Changing a minibinder against a Leviviricetes coat protein

The surface this binder covers on the Leviviricetes coat protein is the edge of a beta sheet, with an arginine-rich face on one side and nonpolar helix residues on the other. The 73-residue starting minibinder paired its second strand with that edge and laid its second helix across the sheet. Every structure and binding outcome here was computed rather than measured.

Target sequence: MLSDPISYKVAGVATNHPRTAVGTEFNEYSVSDGTSVVRVGSSKTKGRVRKFVSKTATKVAADPISAVNQSVNAVVTVTLSNASFGFTTAELKALVLDAADFLTNTSGANTDKILGGER

Starting binder: GVEGRAVIPIVPDPSVLPVMGKLMERMMRKLDGVRSEDDVLRADKEHLDEIEDKQPNPNAPVINITIVVYPNQ

Here is the predicted structure of the unmutated complex.
Amino acid sequence: MLSDPISYKVAGVATNHPRTAVGTEFNEYSVSDGTSVVRVGSSKTKGRVRKFVSKTATKVAADPISAVNQSVNAVVTVTLSNASFGFTTAELKALVLDAADFLTNTSGANTDKILGGER
Amino acid sequence: GVEGRAVIPIVPDPSVLPVMGKLMERMMRKLDGVRSEDDVLRADKEHLDEIEDKQPNPNAPVINITIVVYPNQ
Repeated sequence: MLSDPISYKVAGVATNHPRTAVGTEFNEYSVSDGTSVVRVGSSKTKGRVRKFVSKTATKVAADPISAVNQSVNAVVTVTLSNASFGFTTAELKALVLDAADFLTNTSGANTDKILGGER
Repeated sequence: GVEGRAVIPIVPDPSVLPVMGKLMERMMRKLDGVRSEDDVLRADKEHLDEIEDKQPNPNAPVINITIVVYPNQ
């Protein structure tokens, strides 16, 4: 079981998120005002296990079309889907860490490009 | 992609790459309709199902990263 609280960065700053819910498919961890919520969970489908970490950041902003203030969410979800054989736990970990390195190396250059629409 | 959206599928089997462009277009259309966190989870599940259905080895692991912005009520 992950720790209570977990640490997850908010705007680049490591921030504690206490566990606020326990569910059958995921646990939820949230800062006190709910503006940063992390969900960590798993599910099974077609003989595969899917494990995910999802962070939702919430702010209030005016919709430029309607001019109405709305709660706006930005969600980043990382999912690993694997079957029971073919890759070891160490290999699966390496795949996840390699993906994280791709997005973070060179001061996030690839992330900047992807958010700008490059493929 | 579209501003405020990105999907990054990481598949170890390169044989999926020829169809990935089509699957990515379908995923981006699913994200156009997202209005809740449940919608994100549903879109991710369907996207992963589609990738895994196209893999020659259905047991090959898939990593997917989804970034989406939506209004929430």

Residues belong to the binder unless labelled as the target's.

The first candidate changed E to D at position 37, V to S at 40, E to T at 52 and P to V at 61. E37 had formed a salt bridge with target R39, and E52 with target R48 and R50. V40 had grazed the sheet, and P61 had rested against target F87, L92 and L95. The predicted effect was a large reduction in binding. No reliable pose emerged, perhaps because both charge pairing and packing were disturbed.

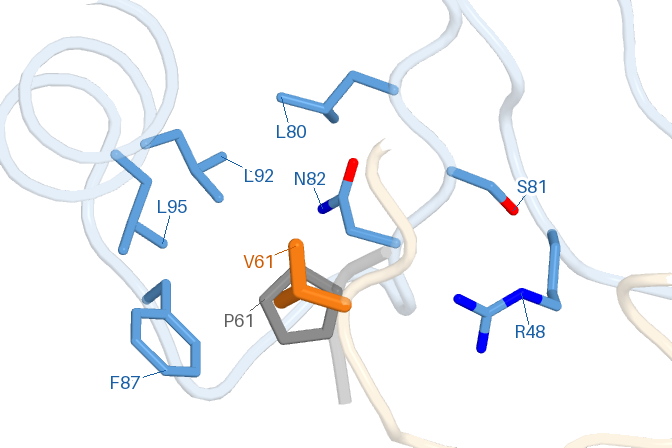
P to V at position 61 near target F87, L92 and L95, with the old side chain gray, the new one orange and target residues blue. Here and below, any dashes link polar atoms that lie close in one sampled model; the text goes by what most predictions agree on, which may be fewer bonds.

Next came D to Q at position 53, A to Q at 60, I to S at 65 and Y to T at 70. D53 had brushed target K46, the A60 backbone had hydrogen-bonded to target R48, I65 had met target V78, and Y70 had covered target N73 and V75. The set was computed to be strongly unfavorable. It gave no dependable complex, possibly because smaller, polar side chains stripped packing from the strand.

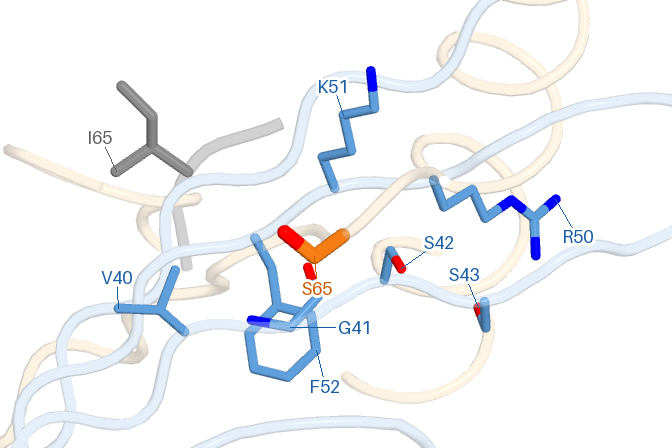
I to S at position 65, overlaid on the earlier pose, with target R50, K51 and F52.

Changing E to A at position 37 and P to Q at 61 revisited the contacts with target R39 and the patch around target F87. The modelled grip was far looser, with no settled placement. Losing the salt bridge or putting an amide against nonpolar residues could each explain it.

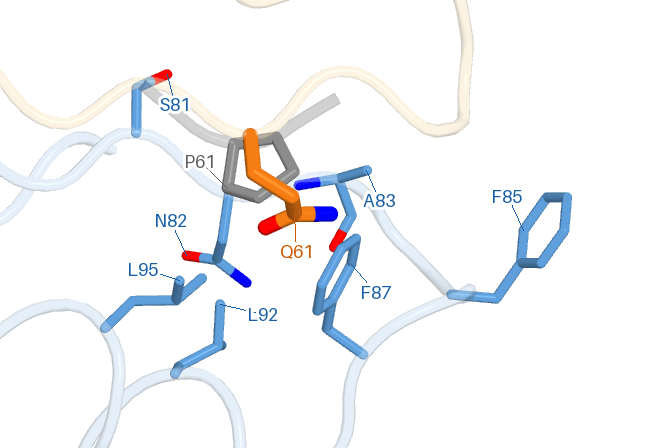
P to Q at position 61 near target F87, L92 and L95.

Another candidate changed G to H at position 4, which had no lasting contact, and K to R at 45, which sat near the like charge of target R50. The pair was predicted to be beneficial and was kept. H4 found no steady partner, R45 only grazed target R50, and E37 gained packing against target T56. These contacts did not clearly explain the gain.

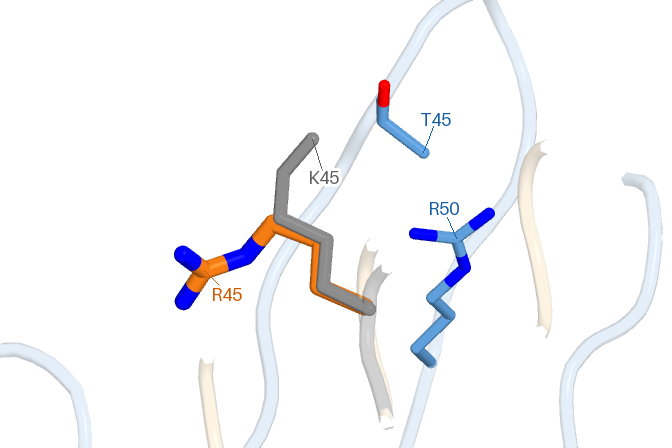
K to R at position 45 beside target T45 and R50.

Onto that design went A to P at position 6, D to E at 44, I to T at 63 and I to M at 67. A6 and D44 had made only glancing contacts, while I63 had nestled among target L80, L95, V96 and A99, and I67 against target V76. Predicted binding fell sharply against the best design so far, and no convincing pose remained. Threonine may have suited the hydrophobic pocket poorly, or proline may have distorted the binder's first strand.

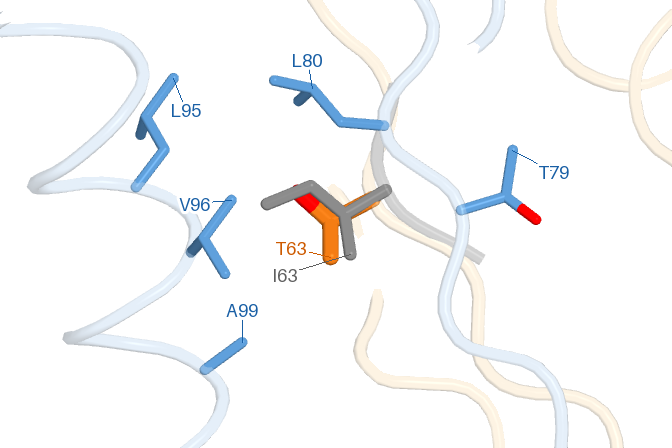
I to T at position 63 among target L80, L95, V96 and A99.

D to K at position 44 was tried alone, where aspartate had skimmed target T77 and T79. The prediction was strongly unfavorable. Lysine leaned on target T77, but E37, V40 and L41 lost their packing on target T56, V75 and F52. The longer, oppositely charged side chain probably shifted the helix on this basic face.

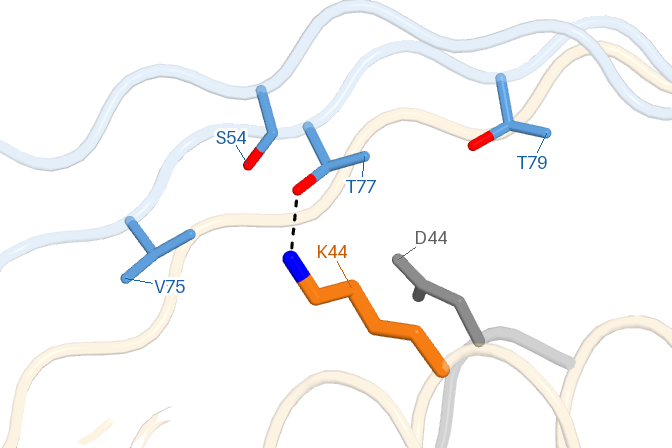
D to K at position 44 near target T77 and T79.

I to V at position 8 shortened a first-strand residue lying against target I114. The expected grip was about the same, and the change was left behind. Valine kept the contact, suggesting that the extra carbon added little.

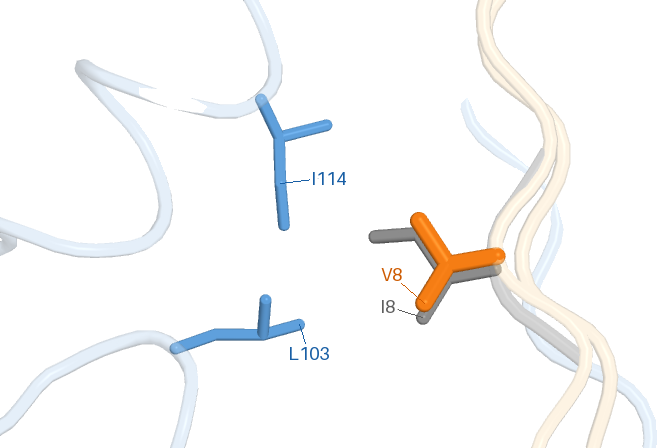
I to V at position 8 near target L103 and I114.

V to S at position 68 altered a residue paired through its backbone with target V75. It was predicted to be highly detrimental. The hydrogen bonding survived, so the contacts offered no explanation, though serine's weaker preference for strands may have mattered.

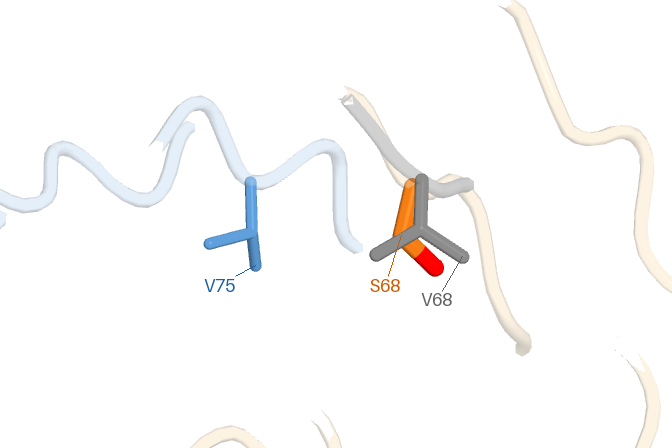
V to S at position 68 beside target V75.

The next candidate changed E to Q at position 52, A to Q at 60, P to W at 61 and V to Y at 62. The old residues had held target R48 and R50, the patch around target F87, and the backbone of target S81. The computed effect was a large loss of binding. Q52 made no salt bridges, Q60 lost the backbone bond to target R48, and W61 missed target L92. Y62 added packing on target S81, apparently too little to compensate.

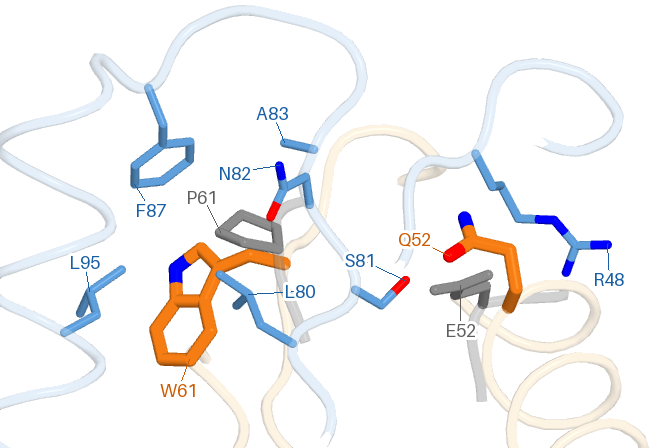
P to W at position 61 and E to Q at 52, with target R48, F87 and L95.

P to Q at position 12 replaced a loop residue with no steady contact. This was modelled as favorable and carried forward. Glutamine reached target L95, probably extending the interface along the target helix.

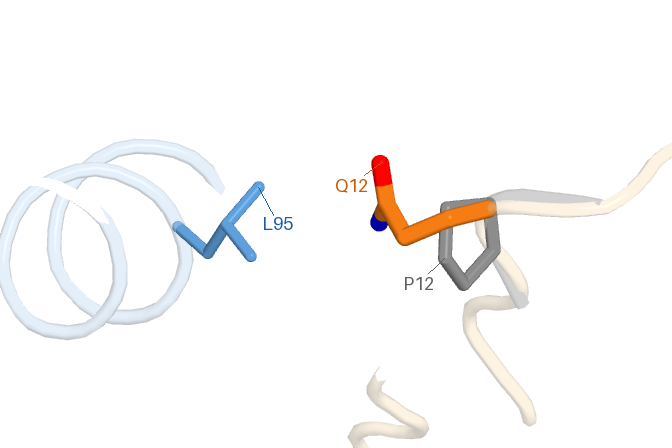
P to Q at position 12 beside target L95.

P to R at position 71 changed the end of the second strand, where proline had brushed target Q70, S71 and V72. The predicted grip was neither tighter nor looser, so proline stayed. Arginine formed a salt bridge with target D63 and a hydrogen bond to target Q70, and D38 paired with target R39, while Y70 lost a hydrogen bond to target N73. The new polar contacts may have barely repaid the cost of shedding water.

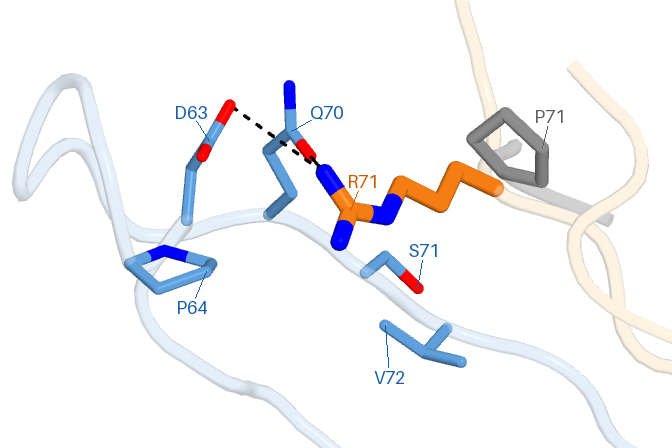
P to R at position 71 near target D63 and Q70.

Then came Q to M at position 55, P to E at 56, V to I at 62 and N to L at 64. The first two were loop residues without stable contacts, and the others paired with the backbone at target S81 and T79. The set was predicted to benefit binding and became the best design so far. Pairing persisted, M55 grazed target R48, and D38 bridged to target R39, although I10, I63 and Y70 each lost some contact. Leucine might have supported the strand better than asparagine, but no change could be credited alone.

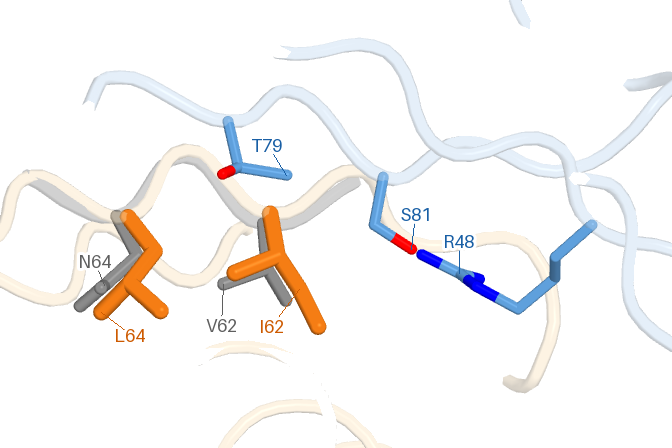
V to I at position 62 and N to L at 64, with target R48, T79 and S81.

A further candidate changed A to R at position 60, L to E at 64, I to L at 67 and Y to V at 70. A60 and L64 had made backbone bonds to target R48 and T79, I67 had touched target V76, and Y70 target N73 and V75. Predicted binding was greatly reduced. The backbone bonds remained, but the tyrosine's packing vanished and V69 left target A74, suggesting a loosened strand end.

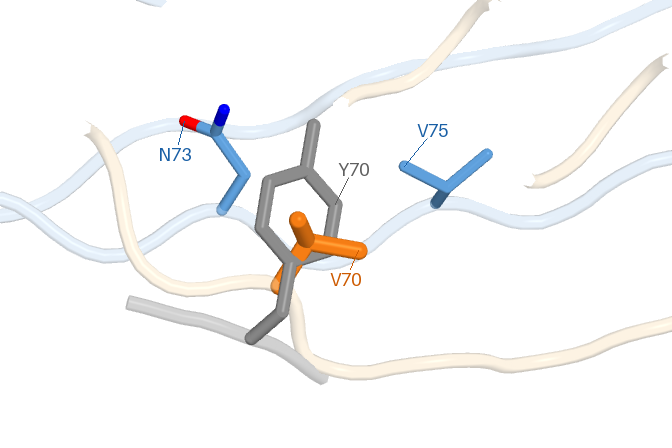
Y to V at position 70 beside target N73 and V75.

V to I at position 16 came with M to L at 55. V16, in the first helix, had no regular partner, and M55 had skimmed target R48. The computed effect was neutral, and neither was kept. Both replacements stayed peripheral, which probably explains it, though D38 lost its bridge to target R39.

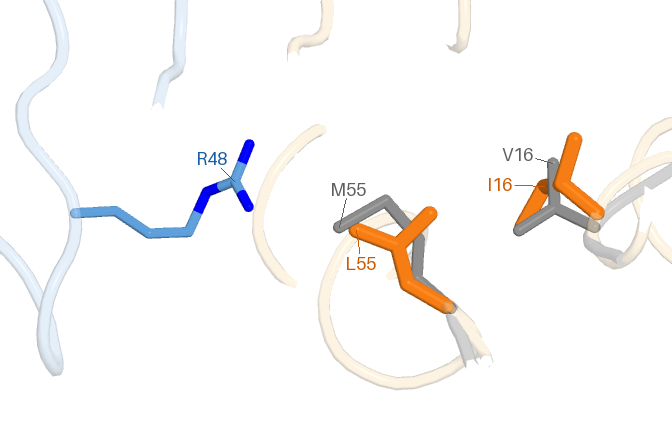
M to L at position 55 and V to I at 16, with target R48.

Next were A to I at position 6, T to Y at 66, V to E at 69 and Y to Q at 70. A6 had grazed target I114, T66 had paired with target T77, V69 had met target A74, and Y70 target N73 and V75. The modelled grip was much looser. I6 and Y66 gained packing, but E69 hardly reached target A74 and Q70 lost target V75. Those losses may have outweighed the gains.

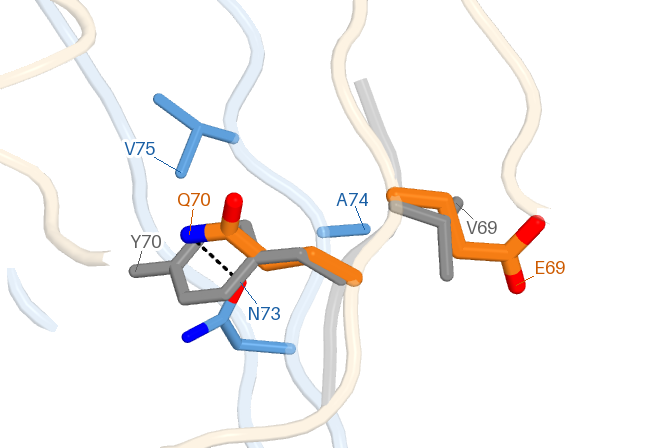
Y to Q at position 70 and V to E at 69, with target N73, A74 and V75.

Another candidate changed Q to M at position 12, L to E at 48, I to T at 62 and I to H at 65. Q12 had touched target L95, L48 target R50 and T79, I62 the backbone of target S81, and I65 target V78. This was predicted to be very detrimental. No trustworthy pose emerged, plausibly because polar groups replaced nonpolar packing on both helix and strand.

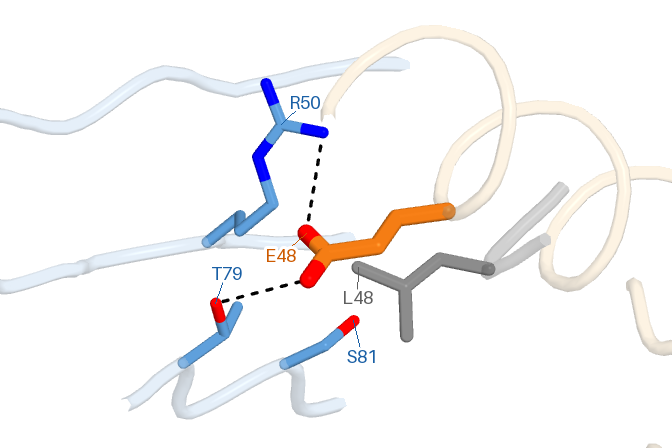
L to E at position 48 near target R50, T79 and S81.

The best design overall carried H4, Q12, R45, M55, E56, I62 and L64. It was predicted to bind far better than the start, with a confidently modelled interface.

Final binder: GVEHRAVIPIVQDPSVLPVMGKLMERMMRKLDGVRSEDDVLRADREHLDEIEDKMENPNAPIILITIVVYPNQ

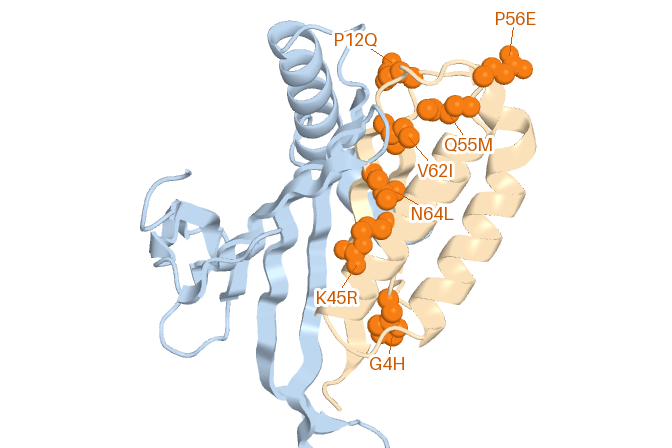
The final complex, with the target pale blue, the binder pale orange and side chains that differ from the start as orange spheres.

For this target, the predictions favor a binder strand paired along the sheet edge through positions 62, 64, 66, 68 and 70, with valine over serine at 68. They favor nonpolar side chains at 63, 65, 67 and 69, proline at 61 and tyrosine at 70. On the helix, they favor glutamates at 37 and 52 facing the target's arginines, with leucines at 41 and 48 against the sheet. Most of those preferences rest on contacts or grouped changes, whereas glutamine at 12 helped by itself. The predictions argue against lysine at 44 and against trading the strand's packing residues for small or polar ones, even when new contacts appear elsewhere.